A methionine near the end of a target helix is the most distinctive residue of this site, surrounded by side chains from two binder helices. The target is an amino acid-binding protein from Desulfovibrionaceae, or possibly one domain of it, and the design is an 81-residue minibinder. All structures and binding effects here are computed, and experiments would be needed to confirm them.

Target sequence: MLSELTRIVHNIVLDNPVPAKALAKEIGKPYSTLLREINPYDTGAKLGVETLLQIMKCTGNIRPLEYMAEQMGCRLERDAKPMRASRMRENVFAEMRD

Starting binder: SDLYVKLIMESPDGATVELKLDDKRIARVLYLFMVALYGEAEVEGEPEFEPEVEESAAMRRVRAKALAKAAAKAAAKKKNN

Backbone model:
Amino acid sequence: MLSELTRIVHNIVLDNPVPAKALAKEIGKPYSTLLREINPYDTGAKLGVETLLQIMKCTGNIRPLEYMAEQMGCRLERDAKPMRASRMRENVFAEMRD
Amino acid sequence: SDLYVKLIMESPDGATVELKLDDKRIARVLYLFMVALYGEAEVEGEPEFEPEVEESAAMRRVRAKALAKAAAKAAAKKKNN
């Protein structure tokens, strides 16, 4: 049911250290529009694919996709590339020598 | 930057299928899953970016799974109604 997905996204936005108004600005969407789209009780506003992607990117929280993957019988895993890239730069690349 | 995620599916023959997701693949997977699970969301924000020159075998399997789920949901709805 879409209401559970919307509730998950609503909580992500509310729990985000960056305030929802600033998040809306970063996404490029009016604040009032964002609030309607993440309101699980709003029957007239729908959370679209692009908005969902941008929320995940701006918050770093992949739970919405993870939830849907679970419903599909799949798993979503994080690749540790940001930490690995930082660690590799520290330990392997000439940046440490430069 | 990128979210650095991968989708993991188990195929019927016991193999594990892994799909690394960049932003474009995440958008496509979000669309496919929302359509499969919810139906109504399929008309909102469909990625109109044409399929890459060649769709990967892993992505094809994800799409097939999503389509099968959508069909099962439609069949279950008929049964309950």

That methionine is target M72. Beside it lies a hydrophobic helical surface, and the target strand from R75 to R78 pairs with the binder's first strand. Each mutant is made from, and compared with, the best design so far.

## Positions 8 and 33

Binder I8 pairs its backbone with target R75 and lies against R75 and E77, while binder F33 nestles among target L65, M68, A69 and M72. What do I8E and F33A do together?

They are predicted to destabilize the complex greatly, and no reliable pose emerges. Removing the ring probably leaves a hydrophobic cavity, and glutamate may repel target E77, but the two effects cannot be separated.

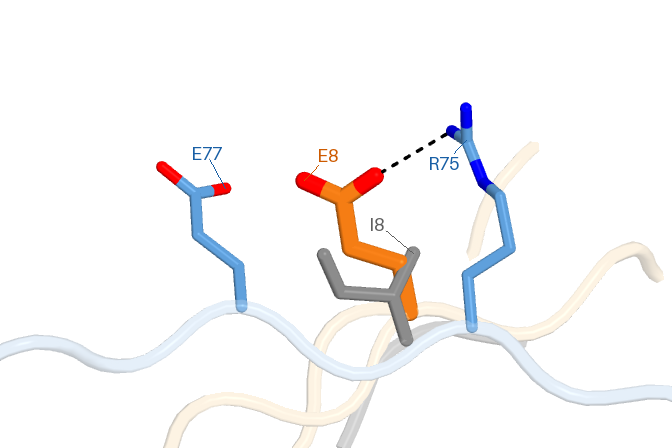
I8E beside target R75 and E77, with the old side chain gray, the new one orange and target residues blue. The close-ups each come from a single predicted structure, whose polar contacts are dashed; the text goes by what most predictions agree on, which may be fewer bonds.

## Position 20

Binder K20, on the second strand, only grazes target D79. Does reversing its charge with K20E matter?

Computed binding stays about level. E20 finds no lasting partner, and binder K6 stops packing against target E77. The lysine probably contributed little, and the starting design stays.

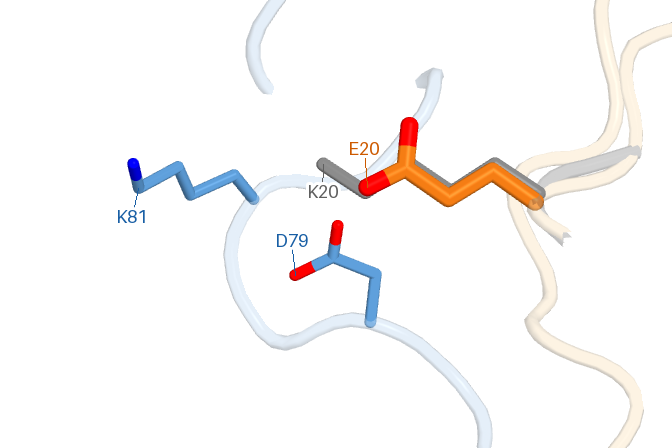
K20E with target D79 and K81.

## Position 27

Binder A27, on the first helix, sits just within reach of target V49 and L53. What comes of A27K?

The modelled interaction hardly changes, so the substitution is dropped. Lysine reaches both residues and forms a salt bridge with target E50, but the cost of desolvating and ordering it may cancel the gain.

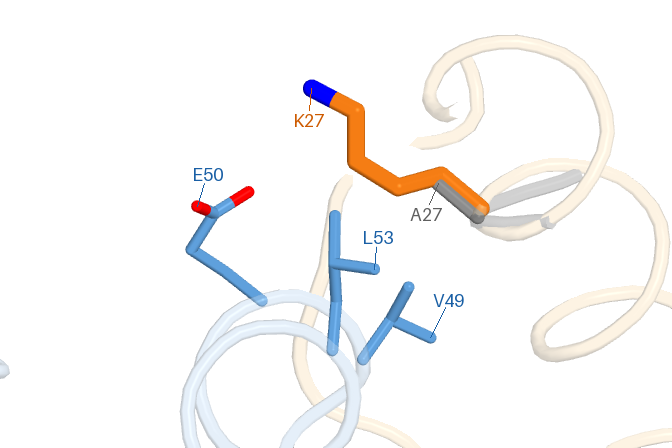
A27K with target V49, E50 and L53.

## Position 44

In a binder loop, E44 rests against target K46. How does E44V fare?

It leaves predicted stability much as it was and is not kept. Valine contacts target K46 and G48, and its backbone hydrogen-bonds to V49. The acidic group seems dispensable here.

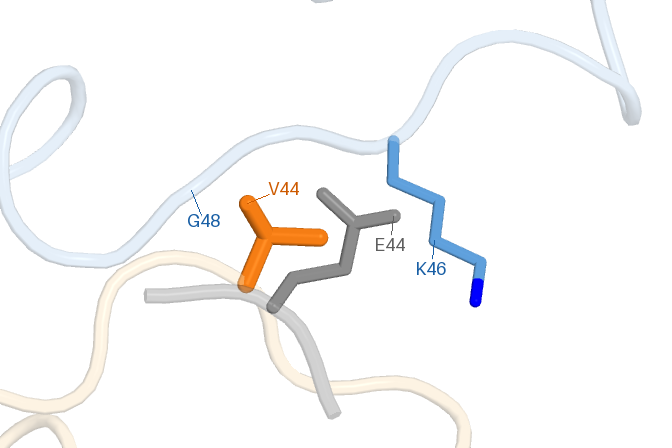
E44V with target K46 and G48.

## Positions 36 and 37

Binder A36 touches target M72, and binder L37 spans target M68, Q71 and M72. What follows from A36L with L37V?

Computed binding goes down sharply. L36 holds no consistent contact, V37 reaches only M72, and the contacts of binder Y38 with target L5 and binder K65 with M72 disappear. Shifting bulk along the helix probably spoils a close fit, though either substitution could be responsible.

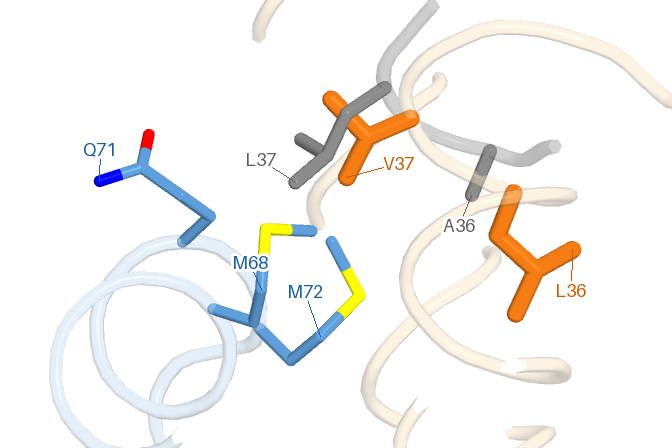
A36L and L37V with target M68, Q71 and M72.

## Positions 20 and 69

Binder K20 skims target D79, and binder K69, on the third helix, leans on target M72. What happens with K20H and K69V?

The pair is predicted to stabilize the complex, and this mutant becomes the best design so far. H20 hydrogen-bonds to D79, V69 keeps the M72 contact, and binder K6 gains a salt bridge with target E77. A compact nonpolar group plausibly suits methionine, but this comparison cannot divide the credit.

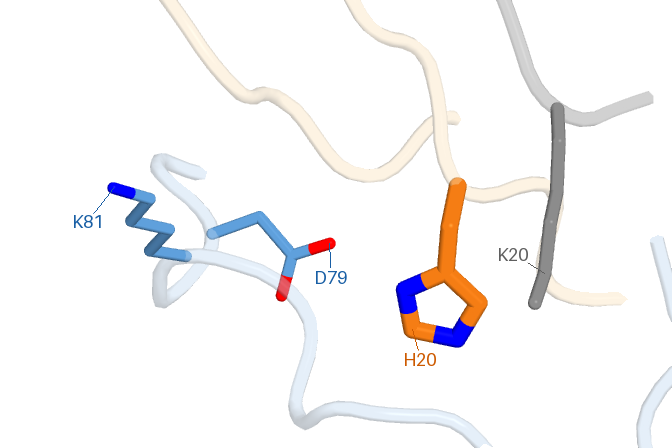
K20H with target D79 and K81.

## Position 61

Binder R61, also on the third helix, has no persistent contact with the target. Does R61Q make a difference?

Computed binding is essentially unchanged, and arginine stays. Glutamine makes no lasting contact either, which suggests that this charge matters little to the interface.

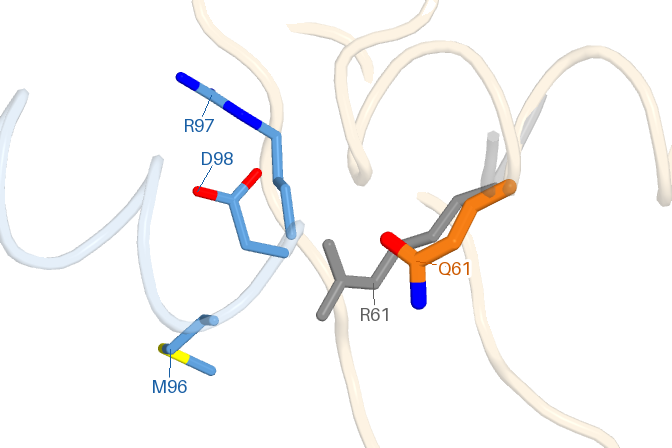
R61Q with target M96, R97 and D98.

## Position 3

Near the binder's N-terminus, L3 lies against target M56, K57 and I62. What is the effect of L3K?

The modelled interaction gets weaker, and the substitution is discarded. The pose shifts, leaving K3 only brushing target D79, E95 and D98. Binder H20 loses its hydrogen bond to D79, and binder F33 leaves target L65. Leucine probably anchors this end on a nonpolar patch that accommodates a charge poorly.

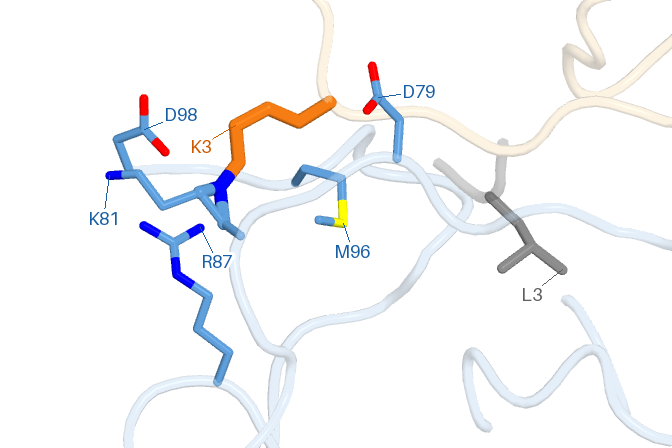
L3K with target D79, K81, R87, M96 and D98, the old binder overlaid on the new pose.

## Position 69

Binder V69 sits against target M72. What if V69K restores the lysine while H20 remains?

Computed binding goes down, so valine stays. Lysine still touches M72 and adds a hydrogen bond to the backbone of target Q71, while binder P47 loses contact with target V49. This reversal isolates a benefit from valine, perhaps because it covers methionine without bringing a charge along.

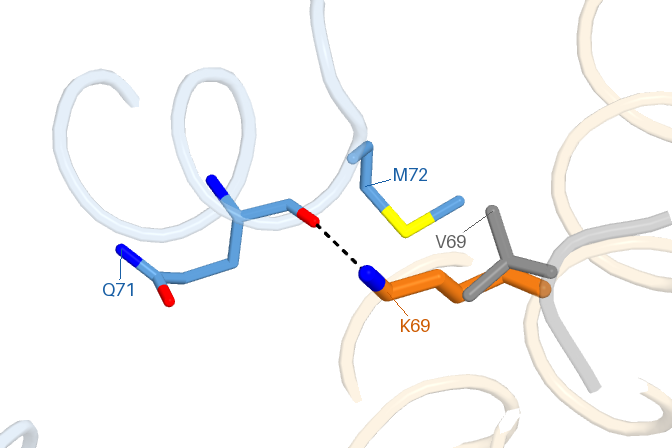
V69K with target Q71 and M72.

## Positions 6 and 65

Binder K6 pairs with target E77 through both its backbone and a salt bridge. Binder K65 contacts target M72 and C74 and hydrogen-bonds to the M72 backbone. How do K6E and K65E turn out?

This mutant is predicted to destabilize the complex and is set aside. E6 keeps the backbone pairing but sits near acidic target E77 and D79, while E65 scarcely reaches M72. Charge repulsion and the lost hydrogen bond are both plausible causes.

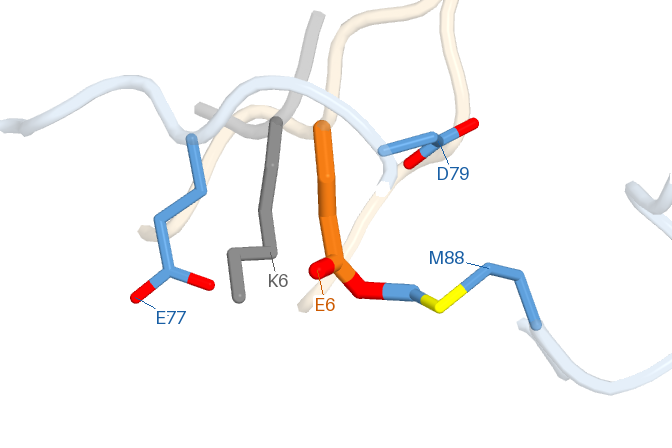
K6E with target E77, D79 and M88.

## Position 27 with glutamate

Binder A27 makes only glancing contact with target V49 and L53. What does A27E bring?

The modelled interaction gets stronger, making this the best design so far. E27 packs against L53 despite the like charge of nearby target E50, and binder D2 gains a salt bridge with target K57. Lysine also reached L53 without helping, so local contacts do not explain the gain. The distant salt bridge may contribute.

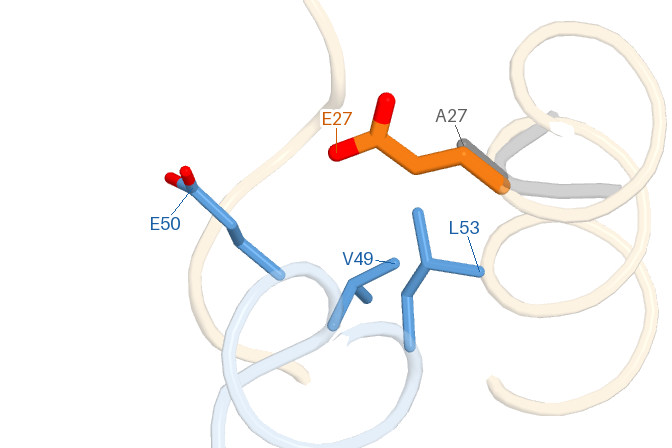
A27E with target V49, E50 and L53.

## Positions 44 and 57

Binder E44 touches target K46 and now hydrogen-bonds through its backbone to target V49. Binder A57 contacts target E95. What results from E44T with A57P?

Computed binding falls, and neither is kept. T44 preserves both interactions, but P57 loses E95, and the bridge from binder D2 to target K57 disappears. Proline may disturb the third helix, although it is not tested alone.

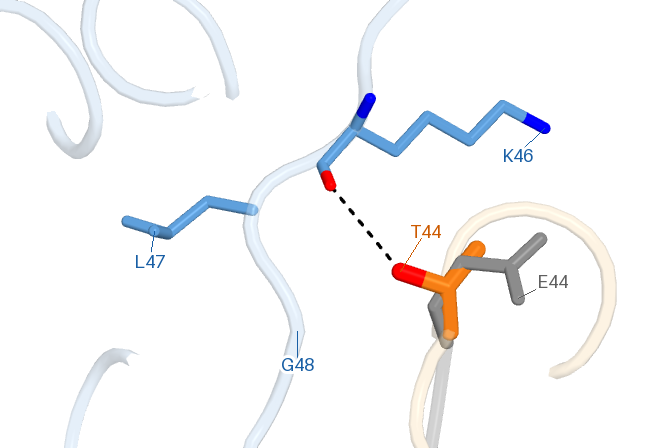
E44T with target K46, L47 and G48.

## Positions 20 and 37

Binder H20 hydrogen-bonds to target D79, and binder L37 covers target M68, Q71 and M72. How does the complex respond to H20Q and L37M?

The pair is predicted to destabilize it and is dropped. M37 keeps the old contacts and adds target Y67, but Q20 only brushes D79, and binder D2 and K6 both lose their salt bridges. The polar losses may outweigh the extra packing, with neither substitution singled out.

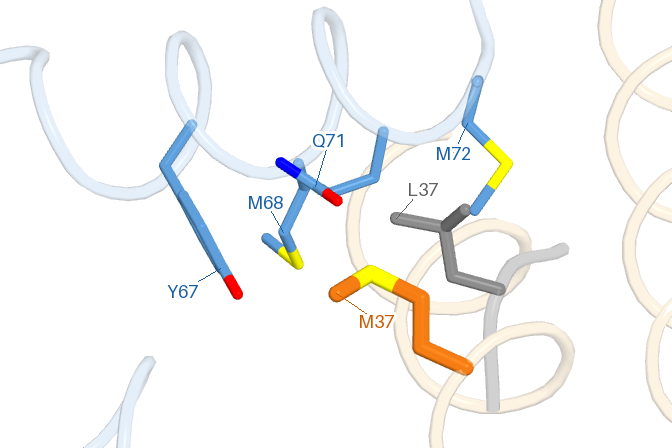
L37M with target Y67, M68, Q71 and M72.

## Positions 4 and 66

Binder Y4 pairs its backbone with target D79 and lies along D79, K81 and P82. Binder A66 is at the fringe of target M72. What do Y4H and A66L do?

The modelled interaction gets much weaker, so both are discarded. H4 keeps the backbone bond but loses K81, and L66 presses on M72. Binder V5 slips from target L76 toward R78, and binder D2 loses its salt bridge. The smaller ring, crowding at M72, or both may unsettle the fit.

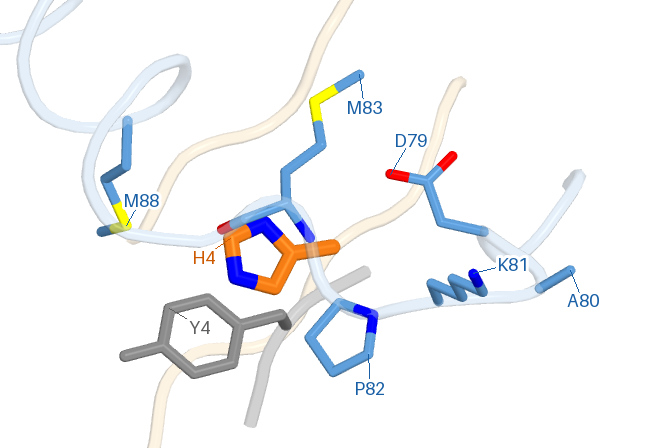
Y4H with target D79, A80, K81, P82, M83 and M88.

## Position 25

Binder R25, on the first helix, has no regular partner on the target. Does the conservative R25K register?

Computed binding goes down, and arginine is retained. K25 also lacks a steady partner, so direct contacts offer no explanation. The bridge from binder D2 to target K57 is lost again, suggesting an indirect effect.

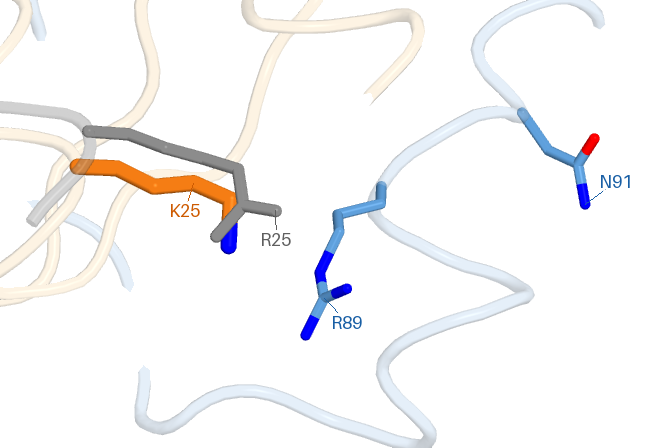
R25K with target R89 and N91.

## Positions 5 and 42

Binder V5 rests on target I62 and L76, while binder E42 lightly touches target L2 and K46. What comes of V5L with E42R?

Predicted stability is about the same, and the pair is not adopted. L5 adds target R78, and R42 packs against target L2 and hydrogen-bonds to the backbone at target T43 and L47. Binder L7 trades target L76 for C74, so gains and losses may balance.

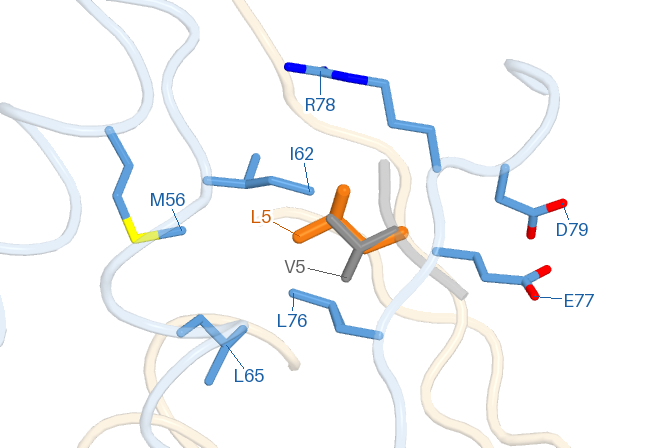
V5L with target M56, I62, L65, L76, E77, R78 and D79.

## What the predictions favor

The best design overall carries K20H, A27E and K69V. Its computed binding is far stronger than the starting design's, and its interface is modelled with confidence.

Final binder: SDLYVKLIMESPDGATVELHLDDKRIERVLYLFMVALYGEAEVEGEPEFEPEVEESAAMRRVRAKALAVAAAKAAAKKKNN

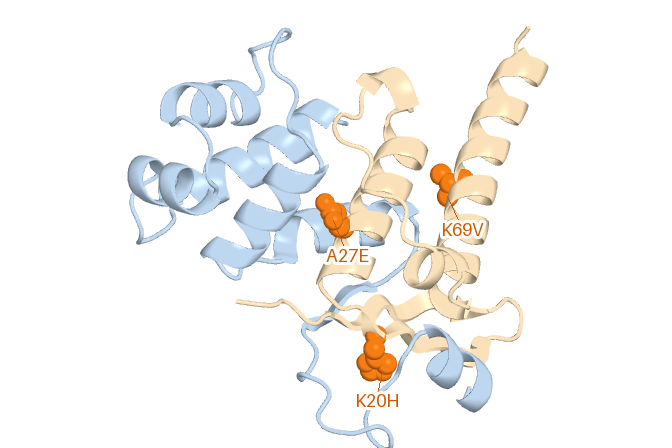
The final complex, with the target pale blue, the binder pale orange and side chains that differ from the start as orange spheres.

The predictions favor a closely fitted hydrophobic face. Binder L30, F33, M34 and L37 cover the target surface from V49 and L53 to M68 and M72, and binder L3 caps the patch at target M56. Around M72, they favor keeping binder A36 and A66 small and K65 in place, with valine over lysine at 69.

Along the target's strand and the adjoining loop, the favored binder pairs its backbone through Y4, K6 and I8, with lysine facing target E77 and histidine at 20 meeting target D79. Most of these side-chain preferences rest on paired substitutions. Binder D2 and D23 supply acidic partners for target K57, and glutamate is favored at binder position 27 for reasons that remain unclear.

The models argue against lysine at binder position 3 and, less directly, against shrinking the hydrophobic core residues, crowding target M72, placing acids beside target E77 or putting proline at binder position 57. An added salt bridge or hydrogen bond does not by itself ensure stronger predicted binding.